# A minibinder for CoA pyrophosphatase from Gemmatimonadota

Target sequence: MSALLDRLFAELAQQPPVRVDLPEHPHAAVALLLAPDPDRLLLIRRAERVGDPWSGQLALPGGRREAHDVDLLHTAIRETAEETGLHLDRQWHRADLDDLAPMTPVLPPIVVRPFAFQLAEALAAGLSAEVAGVAWVPLATLAAPEAYRDAEIDVRGVPRIVRGYHLEDGLLWGMTERIVTPVVARWRKLSGR

Starting binder: NTFNEMYFEVVDMLKFFPDMLLDAVKETRKNFEKEYGDDDSEDAKEFKKFLDDLLKILEEKAK

This is the structural model for those sequences.
């Protein structure tokens, strides 16, 4: 058990999450899974496809709400099971995090809702057609100063500087980074790092 | 250029949700045509080709 994770979730639960009110648009849910010994986060690596600009990218488990999901928390649980074989108990959900949505007008305004889960142990995760890798990444690794820094990414020869986590399995950037960073920052503060 | 942010946000969104990808890219392509359909610049042509190529990949996966 982790007293540090207990305090982290107590603080996350006190903050009302920012919500994007677009009820007529698609909603998706992602699962942020934390486990102790050491305190660590589950990341997946998306399956590679020839010519795809997102091949091998790091992400959280998740997906689109379907008509039979009673709520978005159910979506996060269902997609995590489908993608990794991990069967999350609804009781492990401890906090809601801020909504995200695309910023450019040409993209459909899909609302992404992250749900944070506290697990008693780092459960074994499997692969699927959409998931080529899984890793429990220590929060201390993510919190290290040398991990979180600028990177250049390239999409079809168009470079951009982003801020991300330089991990063994790749770069964590974009919406996933925006979800993870506030949690890692809070954890770092509580740990005294 | 105007289209750089659109490239990055398309890529960012697509890495999240494979089961939403086809519908999202179809809607993006439709919106692009409404806003930039008359834009003959090389940058607009390149972004259009990017979306069309991506749709081809996603439609083959859906089979």

All structures and binding outcomes here were computed, not measured.

## Helix 1 and the adjoining loop

T2->I + K15->D left the binder about as potent as the starting design in the prediction, so the start remained the reference. Position 2 made no lasting contact either way. In helix 1, K15 had packed against target W173 and hydrogen-bonded to its backbone, whereas D15 formed a salt bridge with target R49 and bonded to the backbone of G56 and Q57. One set of polar contacts apparently paid for the other.

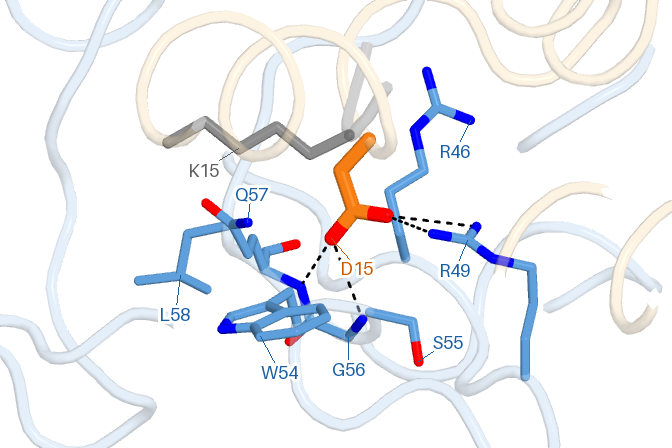
K15->D near target R46, R49 and Q57, with the old side chain gray, the new one orange and target residues blue. In every panel, a dashed line is a polar contact in that particular model; some don't hold up in repeat predictions, and the text doesn't count them.

The T2->I + F8->I + I57->E mutant was predicted to bind more strongly and became the reference. F8 had lain across target I153, V155 and R160, while the smaller I8 settled against R160, V162 and W173. In helix 3, E57 replaced a barely engaged isoleucine and paired with target R156. I2 only grazed the target, so repacking and the salt bridge were the likelier contributors.

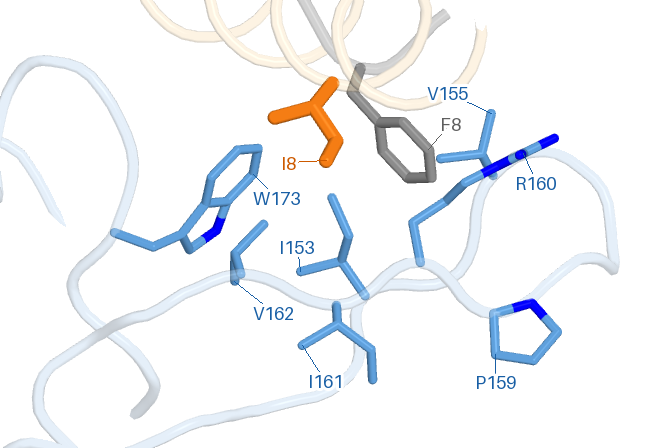
F8->I among target I153, V155, R160, V162 and W173.

With L14->M + F17->L, modelled binding was about the same, and the reference stood. M14 gave up leucine's packing on target W54, and L17, in the loop, kept target I110 but lost A28. Neither contact seemed indispensable.

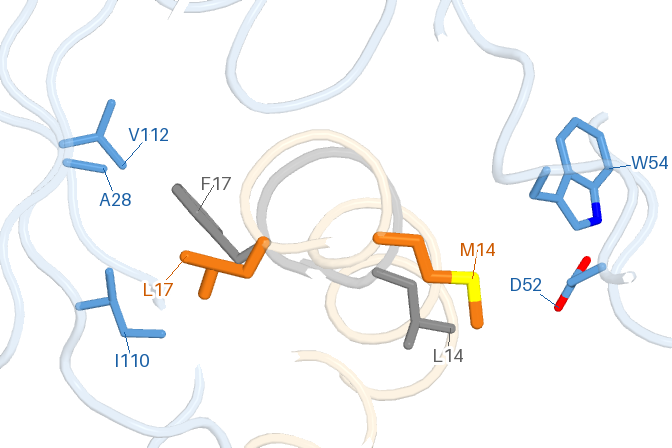
F17->L and L14->M near target A28, D52, W54 and I110.

Introduced together, F17->Y + T28->V + K61->H conserved the predicted affinity and were not kept. Y17 still rested on target I110, and V28 in helix 2 added target L107 to threonine's contact with V106. H61 lost lysine's hydrogen bond to the target G51 backbone, so small gains and losses may have cancelled.

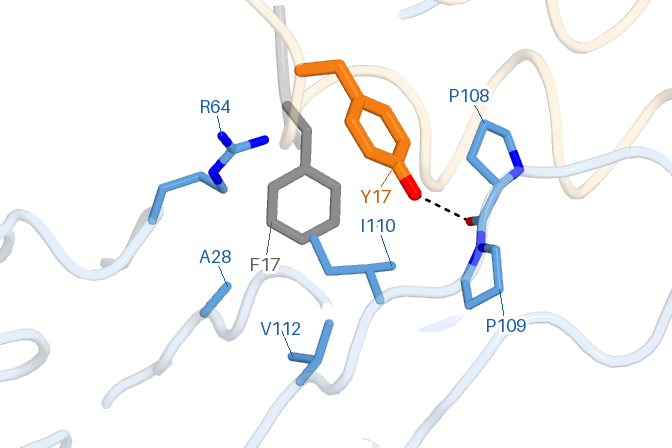
F17->Y near target A28 and I110.

## The target loop from P102 to I110

M6->F + E9->S + T28->Y + F32->V made the binder less potent in the model. E9 had packed along this target loop, hydrogen-bonding to T104 and to the backbone of M103 and T104; the short serine kept only the M103 bond. F6 and Y28 still met target V106, but V32 no longer did. Losing the glutamate's reach was a plausible cause, though it was not isolated.

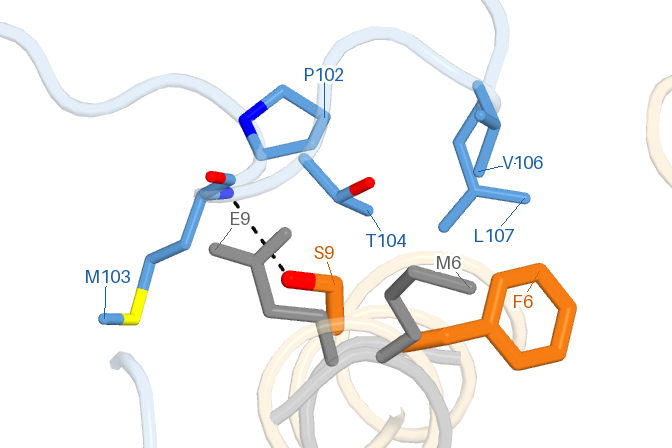
E9->S and M6->F beside target M103, T104, V106 and L107.

For E5->D + M13->Q + F17->Q + F32->V, computed binding was weaker than the reference's. D5 lost only a glancing contact, and V32 this time stayed on target V106. The glutamines put polar amides against target L107 and I110, where methionine and phenylalanine had sat, probably a poor match for that greasy surface.

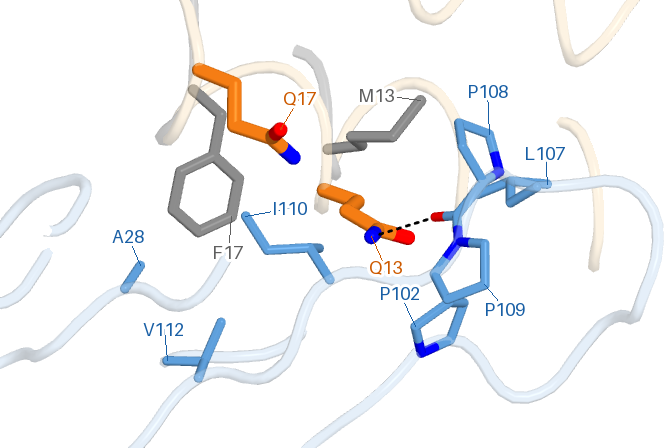
M13->Q and F17->Q near target P102, L107 and I110.

## Helices 2 and 3

The E27->R + F50->S mutant came out worse in predicted binding. R27 only brushed target P108, on which glutamate had packed. In helix 3, serine abandoned the ring's contacts with target V155 and R156, suggesting that this patch needed hydrophobic cover.

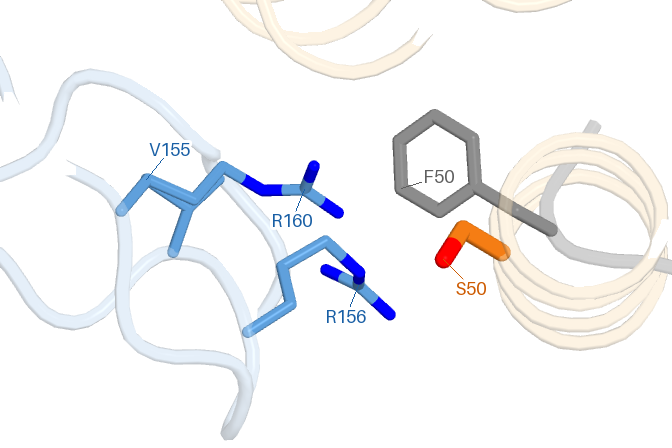
F50->S near target V155, R156 and R160.

E27->K + D53->W gave essentially unchanged predicted affinity and was set aside. K27 packed on target P108 as glutamate had, so a positive charge seemed tolerable there, pointing to F50->S in the previous mutant. W53 reached target W54 and R156, which D53 had at most grazed, but the binder's E57 lost its salt bridge, perhaps offsetting the gain.

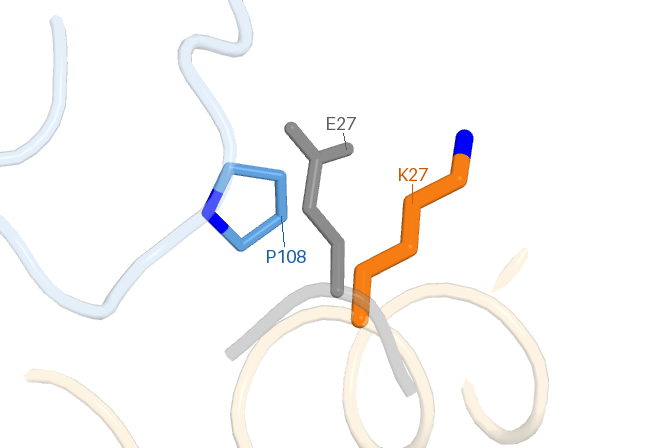
E27->K beside target P108.

## Helix 1 and its flanking contacts

E9->G + F50->K lowered the binder's expected potency. Glycine erased the glutamate's hydrogen bonds to target M103 and T104, and it also tends to destabilize helices. K50 left target V155 and R156 for V158, bringing positive charge to an arginine-rich region. Either substitution could have been responsible.

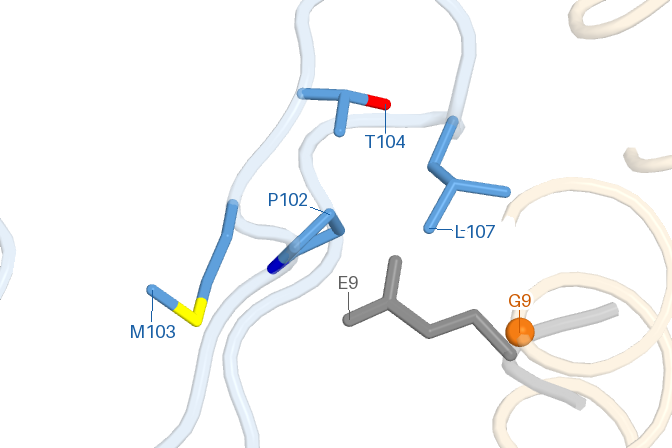
E9->G beside target P102, M103, T104 and L107.

The I2->F + E5->Y + I8->Y + E27->L mutant was modelled as a weaker binder. F2 packed on target T104, L27 stayed on P108, and both tyrosines hydrogen-bonded to target R178. However, Y8 left isoleucine's contacts with target R160 and V162, and the binder's D12 and K15 lost interactions with W173. The rings may have disturbed the seating of helix 1, outweighing their new bonds.

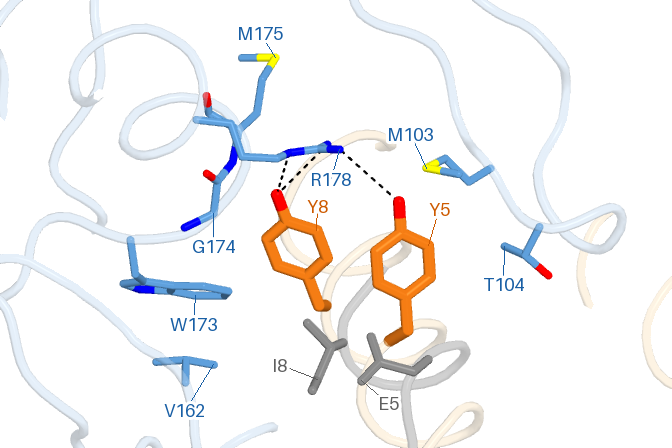
I8->Y and E5->Y near target M103, W173, G174 and R178.

With V11->I + K15->D + M20->D + T28->I, predicted binding was better, and this became the reference. I11 placed a larger side chain against the same target W54, V155 and W173, while I28 extended from target V106 to L107. D15 again traded target W173 for a salt bridge with R49, though close to the like-charged D52, and D20 let go of target P26 and R64. Since K15->D had looked neutral earlier, fuller hydrophobic packing was a reasonable, unproven explanation.

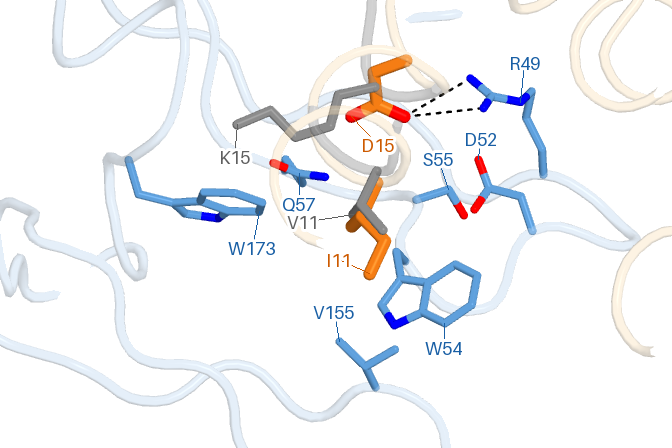
K15->D and V11->I near target R49, D52, W54 and W173.

Adding F16->L + D19->E improved the computed affinity, and both were carried forward. F16 had contacted target A28, V112 and M175; L16 packed on I110 and V112, and its backbone hydrogen-bonded to target R64. Position 19 stayed out of contact, so leucine's fit was the likelier cause. The binder's D15 lost its salt bridge as the P18 backbone picked up target R49.

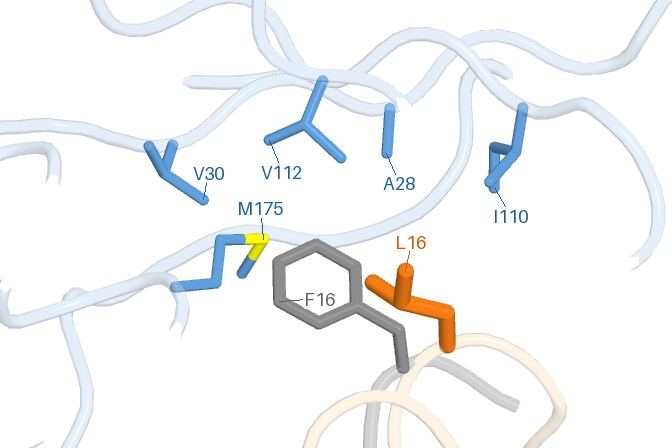
F16->L among target A28, I110, V112 and M175.

## The margins and the end of helix 1

E5->Q + A24->L left the binder less potent by prediction. Q5 packed on target T104, which glutamate had only skimmed, and L24 reached target P108 from a previously unengaged position in helix 2. Meanwhile, the binder's V10 lost target L107 and L14 lost R49 and D52, as though added bulk had shifted helix 1.

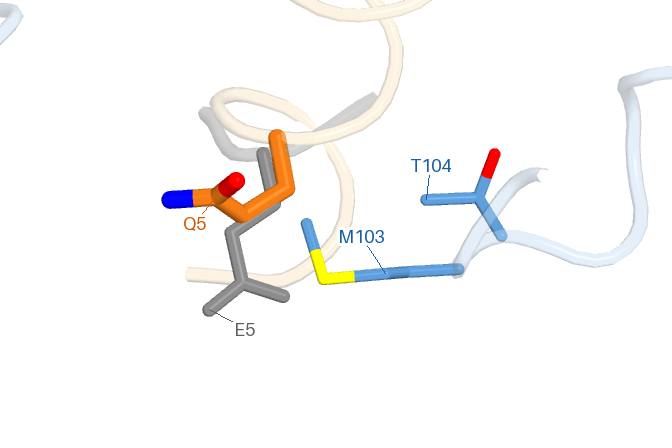
E5->Q beside target M103 and T104.

The F3->Y + E5->Q mutant was expected to bind as strongly as the reference and did not replace it. Position 3 stayed clear of the target, and Q5 again met target T104. That made A24->L the likelier source of the preceding loss.

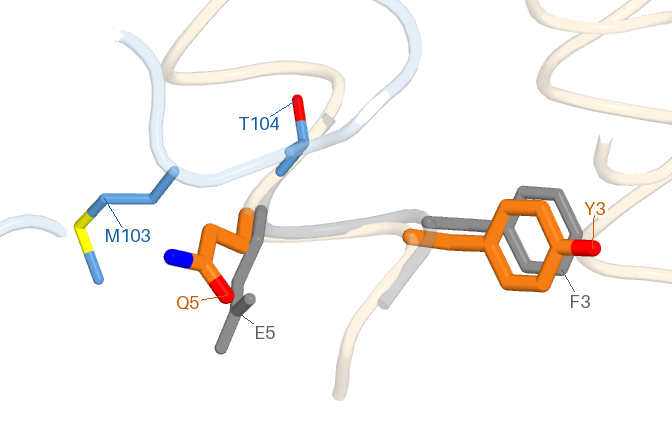
E5->Q and F3->Y, with target M103 and T104.

With N4->K + L16->I + E27->L + K61->A, predicted binding was far worse. K4 lost asparagine's hydrogen bond to target R160 and might have been repelled by that arginine. The β-branched I16 kept target I110 and gained M175, but lost V112 and the backbone bond to R64. L27 remained on target P108, while A61 retained little of lysine's packing on target V50. Several losses may have compounded.

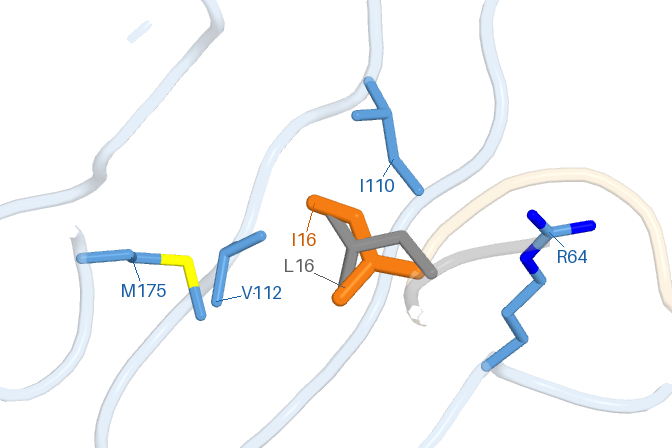
L16->I near target R64, I110, V112 and M175.

## What the target wants

The best design, predicted to bind far better than the start and with a confidently modelled interface, carried T2->I + F8->I + V11->I + K15->D + F16->L + D19->E + M20->D + T28->I + I57->E.

Final binder: NIFNEMYIEVIDMLDLFPEDLLDAVKEIRKNFEKEYGDDDSEDAKEFKKFLDDLLKELEEKAK

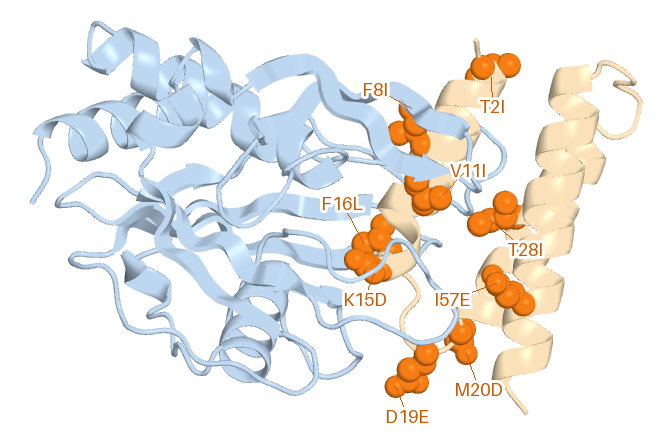
The final complex, with the target pale blue, the binder pale orange and side chains that differ from the start as orange spheres.

The predictions favored a helix 1 held by polar contacts: E9 to target M103 and T104, D12 to the target M175 backbone, and N4 to target R160. Around them, they favored aliphatic side chains, with I8 on target R160 and V162, I11 on W54 and W173, M13 on L107, and L16 on I110 and V112. Helix 2 was best served by hydrophobic I28 and F32 on target V106, and helix 3 by aromatic F50 on V155 and acidic E57 opposite R156.

Because substitutions came in groups, individual preferences remain inferences. The predictions argued against shortening E9, making positions 13, 17 or 50 strongly polar, placing a ring at 8 or extra bulk at 24, and combining lysine at 4 with isoleucine at 16. New contacts helped little when established ones were lost along with them.